# Edits to a minibinder against a Bacillota peptidoglycan-binding domain-containing protein

Target sequence: MADQLVLRAQQYLNSMYGTHGAWVDLEENGLTGTVMIEGLVRAFQIQNNVPNVTGYLGPYTIQVMKNLPKISKMDPEDEPDPNVCLIQCALFCKGYNAGGVTGICYTTGENAVKEMQEDANIGVTGVIDWKVWAGLFSMYWFKLVSGGNTTMQTIQR

Starting 73-residue minibinder: HVKKKDLTKIAAIDYKDDQSGKPAQMNLYQSKKGNLYVTIIMDGKETEVRPATDAELFLVMMAGMHHNGKRIR

Computed backbone of the complex, before any changes:
Amino acid sequence: MADQLVLRAQQYLNSMYGTHGAWVDLEENGLTGTVMIEGLVRAFQIQNNVPNVTGYLGPYTIQVMKNLPKISKMDPEDEPDPNVCLIQCALFCKGYNAGGVTGICYTTGENAVKEMQEDANIGVTGVIDWKVWAGLFSMYWFKLVSGGNTTMQTIQR
Amino acid sequence: HVKKKDLTKIAAIDYKDDQSGKPAQMNLYQSKKGNLYVTIIMDGKETEVRPATDAELFLVMMAGMHHNGKRIR
Repeated sequence: MADQLVLRAQQYLNSMYGTHGAWVDLEENGLTGTVMIEGLVRAFQIQNNVPNVTGYLGPYTIQVMKNLPKISKMDPEDEPDPNVCLIQCALFCKGYNAGGVTGICYTTGENAVKEMQEDANIGVTGVIDWKVWAGLFSMYWFKLVSGGNTTMQTIQR
Repeated sequence: HVKKKDLTKIAAIDYKDDQSGKPAQMNLYQSKKGNLYVTIIMDGKETEVRPATDAELFLVMMAGMHHNGKRIR
């Protein structure tokens, strides 16, 4: 069954990154599988200037995540942050409702991050740190999701 | 200076290296004191043992519990 939030993420990613030479267009089908998670990682690598855009989450990419500033709850009037857009897309793919792909992590986004942190058994802060990045961009699902990759969904138990 | 012979292997994770795209294996070792070390096997070559980074430990934590230390393909 297609997931409307995952569909929004796919549309955003294709639109934002579609002209980059390393981008591989996502099928806009509302399904989160291996290809969708690889697309999220590719978008992160493009956005954050990782030298090789492979779509694989690994130690180099995680170290880049560690070097990023932590993102606390934003003000509704803040400038949209492309990295927050990526977090919002990844939250949708992992079954959390970030509210939209707005680039503003406000009340709904903070709550979604807390929900993810609780499910992942990491510190529940509502703050986007490297563990939030690495957890959301991994092939591991913390809860069952519609449209998710069935192979990864069976690991949740 | 820590030698692999003084360590206990506790996990192995197969992955694709995120910069080269090549298949790789991360092997996790633990000393008697509880300190954690890794080697990486890529292109048939194993690195020298070194302390694990926090990023590597987090990656293993996310994968290793559900795979019981089996390689990720």

In the starting complex, a binder loop carrying Asp18 and Gln19 lay against the target between Asn52 and Thr61. The binder's helix rested on target Ile62, Trp130 and Phe142, among others, and its Asp54 formed a salt bridge with target Lys66. All structures and binding outcomes here were computed, and none was measured.

## Round 1: H66V

With H66V in its helix, the binder ranked about level with the start. Valine kept the histidine's contact with target Tyr140, while the pose shifted and binder Glu56 left target Pro59. The start remained the running best.

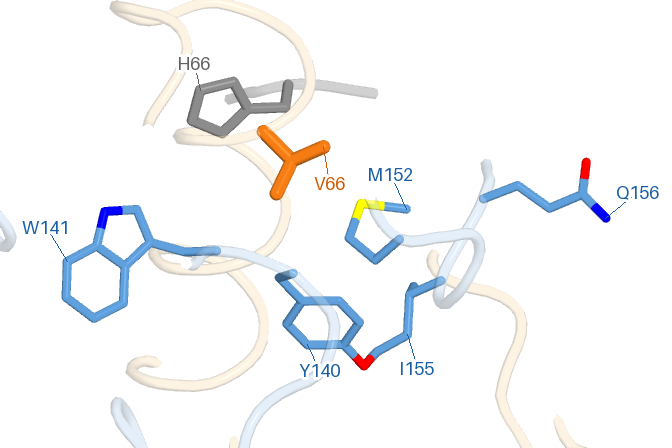
H66V is shown near target Tyr140 and Trp141, with the old side chain gray, the new one orange and target residues blue. Each close-up shows one of several predicted models, with close polar atoms joined by dashes; some don't hold up in repeat predictions, and the text doesn't count them.

## Round 2: D18T

The loop edit D18T ranked far lower and yielded no reliable pose. Binder Asp18 had hydrogen-bonded to target Thr61 and the backbone of target Tyr60 and Thr61. A carboxylate suits the exposed backbone amides at the start of a helix, and neutral threonine probably could not substitute.

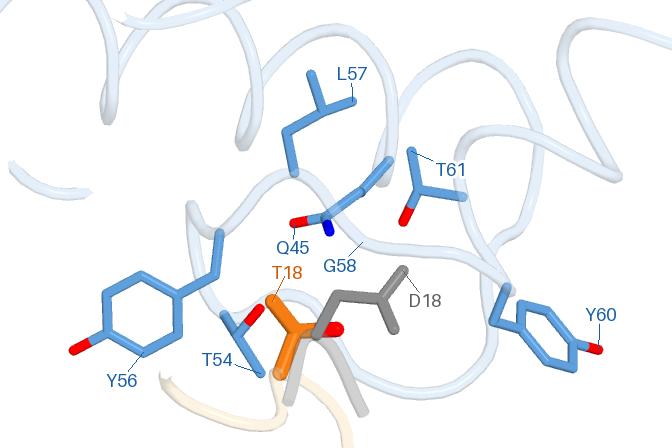
D18T is overlaid on the earlier pose beside target Tyr60 and Thr61.

## Round 3: H66E

H66E left the ranking essentially unchanged and was not kept. The pose shifted, but glutamate lay against target Tyr140 as histidine and valine had, suggesting an undemanding contact.

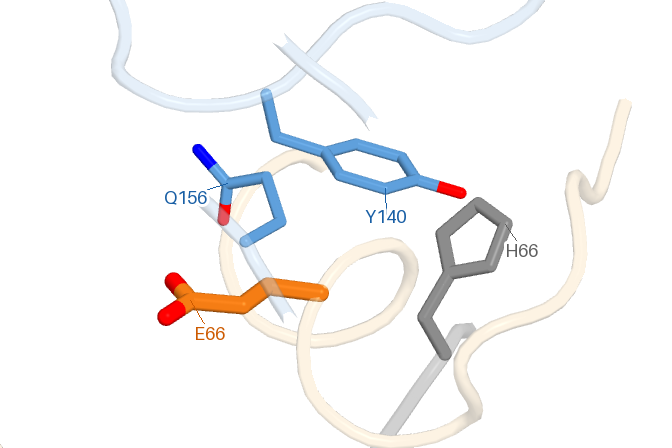
H66E appears near target Tyr140 and Gln156, with the old binder overlaid on the new pose.

## Round 4: L59M

The helix edit L59M ranked higher and became the running best. Leucine had touched target Ile62, whereas methionine also reached target Gly58 and Pro59. Its longer, flexible chain probably fitted this nonpolar patch better, although binder Glu56 lost contact with target Pro59 as the pose shifted.

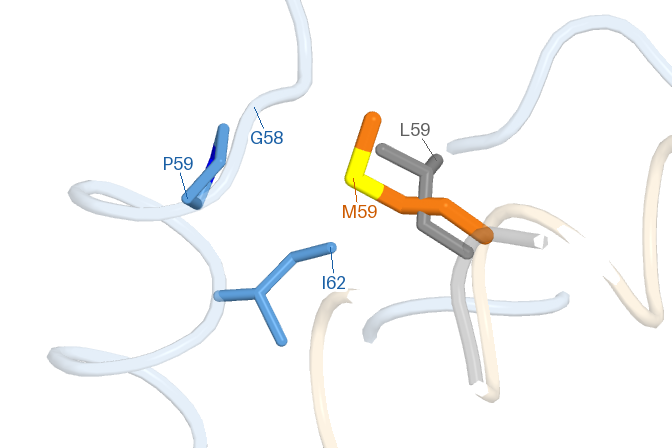
L59M is shown with target Gly58, Pro59 and Ile62.

## Round 5: K16W, D54K and I72V

Together, K16W, D54K and I72V ranked far lower, and the binder could not be placed with confidence. Binder Lys16 had rested on target Tyr56, and binder Ile72 had only grazed target Leu144 and Val145. D54K replaced the salt-bridge partner of target Lys66 with a like charge, a plausible cause that was not tested alone.

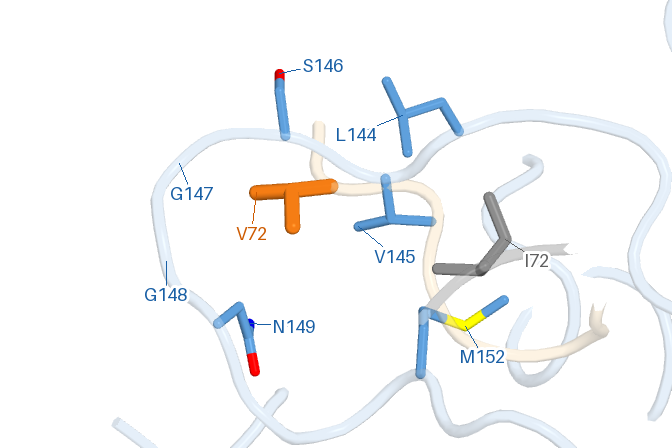
I72V is overlaid on the earlier pose near target Leu144 and Val145.

## Round 6: K16W, D18I and I72W

The combination of K16W, D18I and I72W also ranked far lower, with no dependable pose. Isoleucine could not supply the side-chain hydrogen bonds of binder Asp18, though either bulky tryptophan may have contributed.

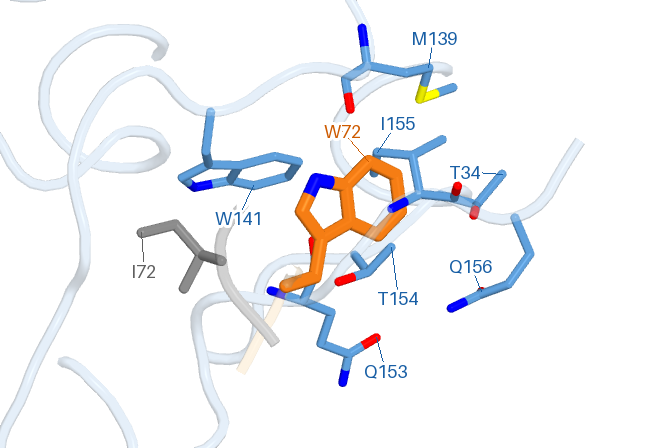
I72W is overlaid on the earlier pose with target Met139, Trp141 and Ile155.

## Round 7: D14E

D14E, in the binder's first strand, ranked far higher and was carried forward. Aspartate had made no stable target contact, but glutamate lay against target Val145 and formed a backbone-to-backbone hydrogen bond with target Lys143.

In the shifted pose, binder Ala12 paired with the backbone of target Val145 and Ser146, and the backbone of binder Ile10 bonded to target Thr151. The extra methylene may have helped the strands align, apparently outweighing contacts lost from binder Ala55 to target Ile62 and binder Met59 to target Gly58.

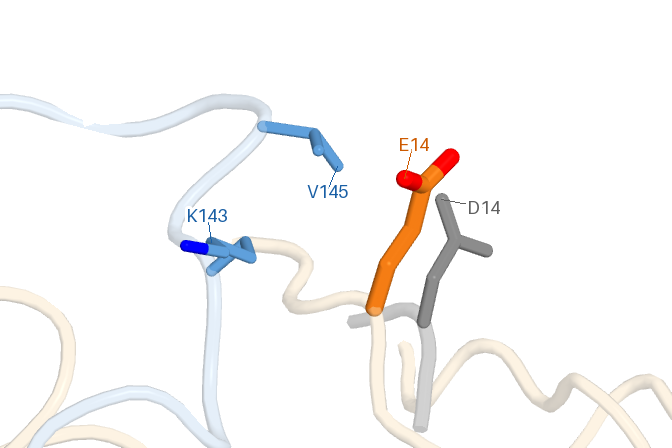
D14E is shown with target Lys143 and Val145.

## Round 8: D18A, L57S and M59I

A variant carrying D18A, L57S and M59I ranked far below the running best. In a different pose, binder Ala18 bonded through its backbone to target Asn52, and the aspartate's hydrogen bonds to target Tyr60 and Thr61 were gone. Binder Ser57 lost a glancing contact with target Ile155, and binder Ile59 lacked methionine's contact with target Phe142. These effects could not be separated.

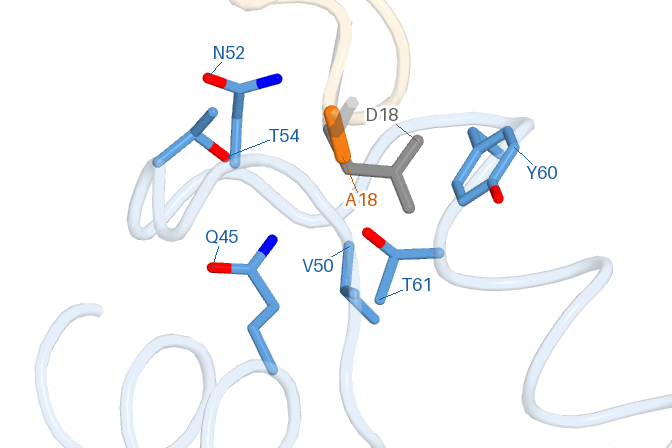
D18A appears near target Asn52, Tyr60 and Thr61, with the old binder overlaid on the new pose.

## Round 9: K16R

The strand edit K16R made little difference to the ranking and was set aside. Arginine lay against target Tyr56 just as lysine had, consistent with either long, cationic chain suiting the aromatic ring.

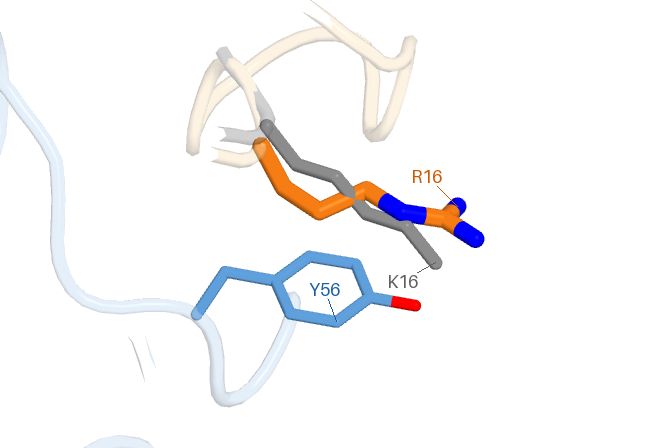
K16R is shown beside target Tyr56.

## Round 10: A11S, A55S and N68E

A11S, A55S and N68E together ranked about even with the running best, which stood. Binder Ser11 added a hydrogen bond to the backbone of target Ser146, and binder Ser55 traded contact with target Trp130 for a hydrogen bond to target Lys66. Binder Glu68 lost the asparagine's bond to target Asn149, so gains and losses may have cancelled.

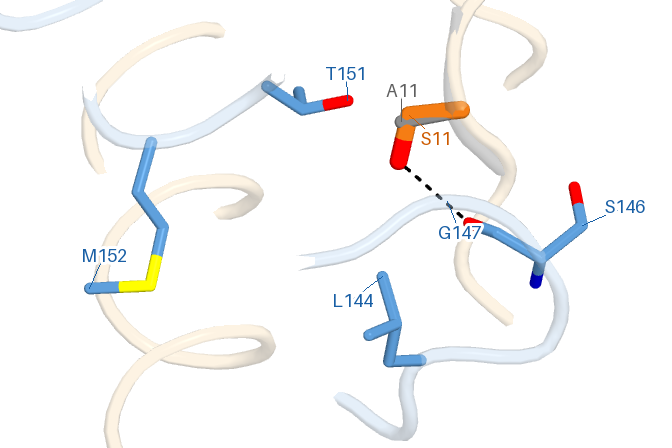
A11S is shown with target Ser146 and Thr151.

## Round 11: G64I

The ranking held steady with the helix edit G64I, which was not retained. Glycine had scarcely reached target Leu144 and Met152, while isoleucine settled against both, plus target Gly148 and Thr151. Binder Ile13 lost contact with target Lys143, but the contacts did not clearly explain why the added packing brought no benefit.

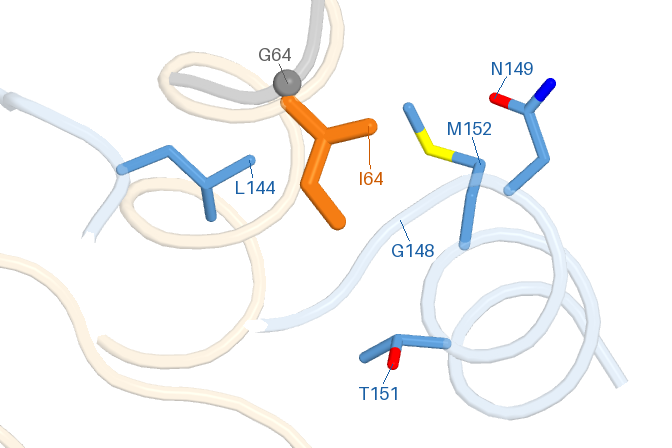
G64I is shown with target Leu144, Gly148, Thr151 and Met152.

## Round 12: A11Y, M59F and M61I

Combining A11Y, M59F and M61I sent the design far lower. Binder Tyr11 touched target Met152 instead of Thr151, binder Phe59 exchanged target Phe142 for Gly58, and binder Ile61 kept target Ile155 and Gln156. The pose shifted, and binder Ile10 and Ala12 lost their backbone hydrogen bonds to the target. One or both new rings may have pushed the strand away.

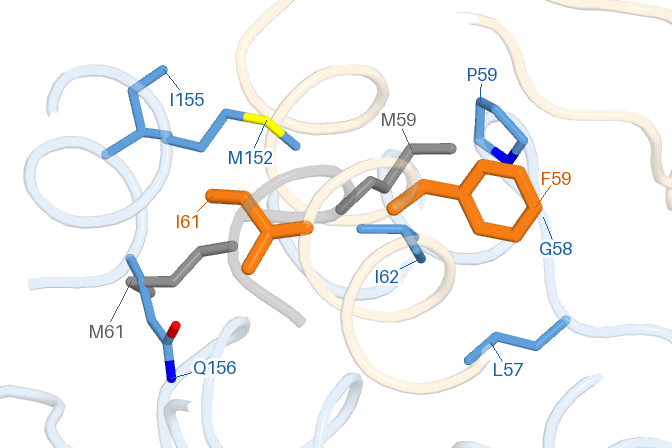
M59F and M61I are shown with target Pro59, Ile62, Ile155 and Gln156.

## Round 13: D17M, D18T and A63R

With D17M, D18T and A63R, the design ranked far lower and its placement was uncertain. D18T had already done this alone. Binder Asp17 had only brushed target Tyr56, but binder Ala63 had sat against target Phe142 and Leu144, where a large, charged arginine may also have fitted poorly.

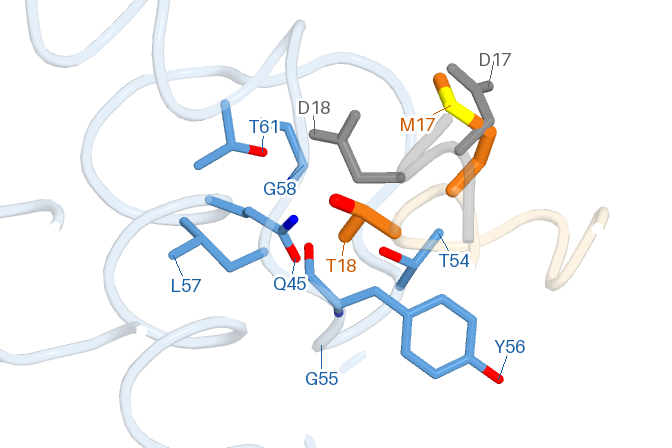
D18T and D17M are overlaid on the earlier pose near target Thr54, Tyr56 and Thr61.

## Round 14: Y15Q

Y15Q, in the first strand, ranked far lower. Tyrosine had rested on target Pro59, whereas glutamine found no lasting partner. As the pose shifted, hydrogen bonds from binder Ile10 to target Thr151 and binder Ala12 to target Ser146 disappeared, suggesting that the ring had helped position the strand.

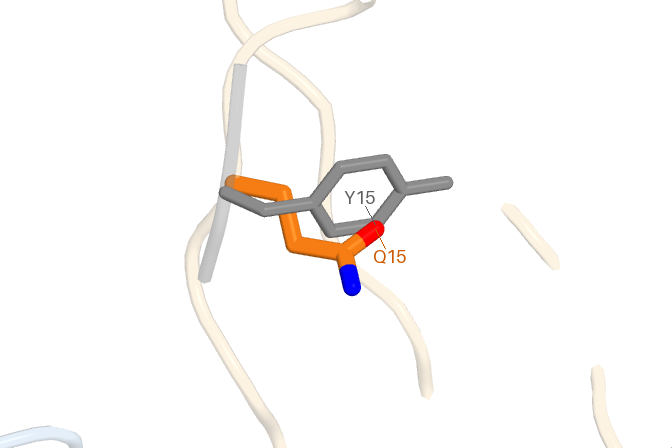
Y15Q is shown with the old binder overlaid on the new pose and no target residue close enough to draw.

## Round 15: D18L

D18L ranked far below the running best and gave no trustworthy pose. Leucine branches much as aspartate does, but its side chain cannot hydrogen-bond to target Tyr60 or Thr61, so shape alone appeared insufficient.

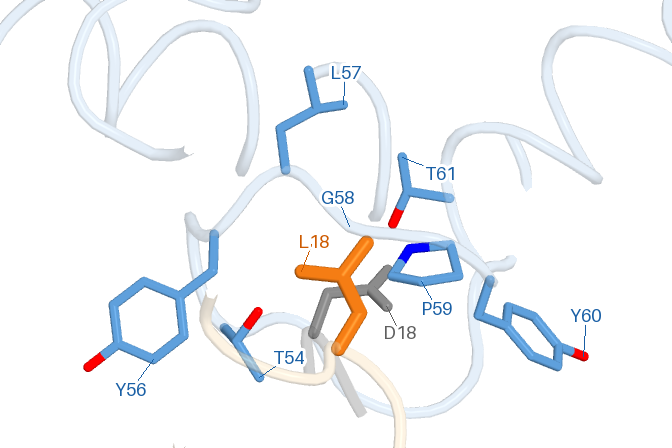
D18L is overlaid on the earlier pose beside target Tyr56, Tyr60 and Thr61.

## Round 16: K16R, A55V and I72F

K16R, A55V and I72F together ranked higher and were kept. Binder Arg16 stayed on target Tyr56, and binder Val55 retained target Trp130 while adding Ile62. Binder Phe72 preserved the isoleucine's contacts with target Met116, Ala120 and Gly135, reached target Lys94, Asp119 and Leu136, and bonded through its backbone to target Tyr96. Since K16R alone had been neutral, fuller packing by valine, phenylalanine or both was the likelier cause.

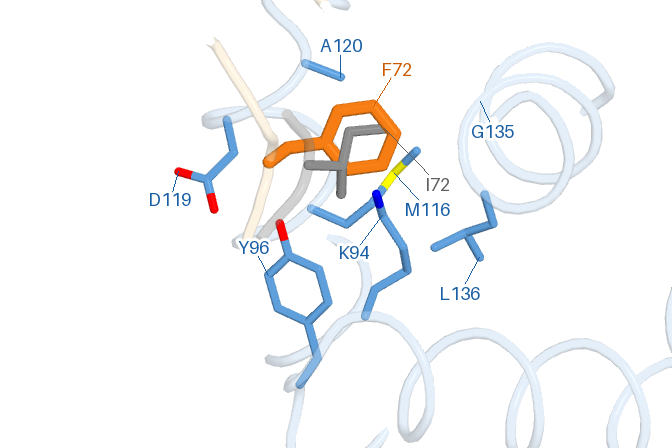
I72F is shown with target Lys94, Tyr96, Met116 and Leu136.

## The design with D14E, K16R, A55V, L59M and I72F

The overall best carried these five edits and ranked far higher than the start, with a confidently predicted interface.

Final sequence: HVKKKDLTKIAAIEYRDDQSGKPAQMNLYQSKKGNLYVTIIMDGKETEVRPATDVELFMVMMAGMHHNGKRFR

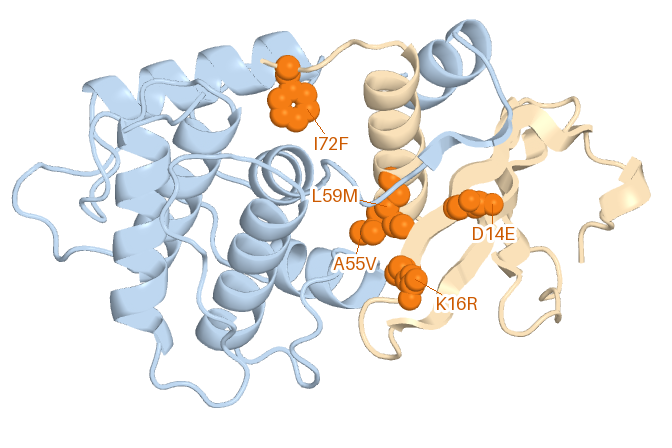
The final complex is shown with the target pale blue, the binder pale orange and side chains that differ from the start as orange spheres.

## What the target wants from a binder

The predictions favored aspartate at binder position 18, hydrogen-bonded to target Tyr60 and Thr61, and every variant replacing it ranked far lower. They also favored a strand paired with target Lys143 to Ser146, with glutamate at binder position 14 and tyrosine at 15.

In the binder's helix, the favored design placed flexible Met59 among nonpolar Val55, Phe58 and Ala63, with Asp54 opposite target Lys66. Its terminal loop set aromatic Phe72 against target Met116 and Leu136. Binder positions 64 and 66 tolerated the substitutions tried, and position 16 accepted lysine or arginine.

For predicted binding, the clearest changes to avoid were removing the carboxylate of binder Asp18 or the ring of binder Tyr15. Charge reversal at binder position 54 and bulky side chains at 11, 59 or 63 also looked unfavorable, though that evidence came only from combined edits.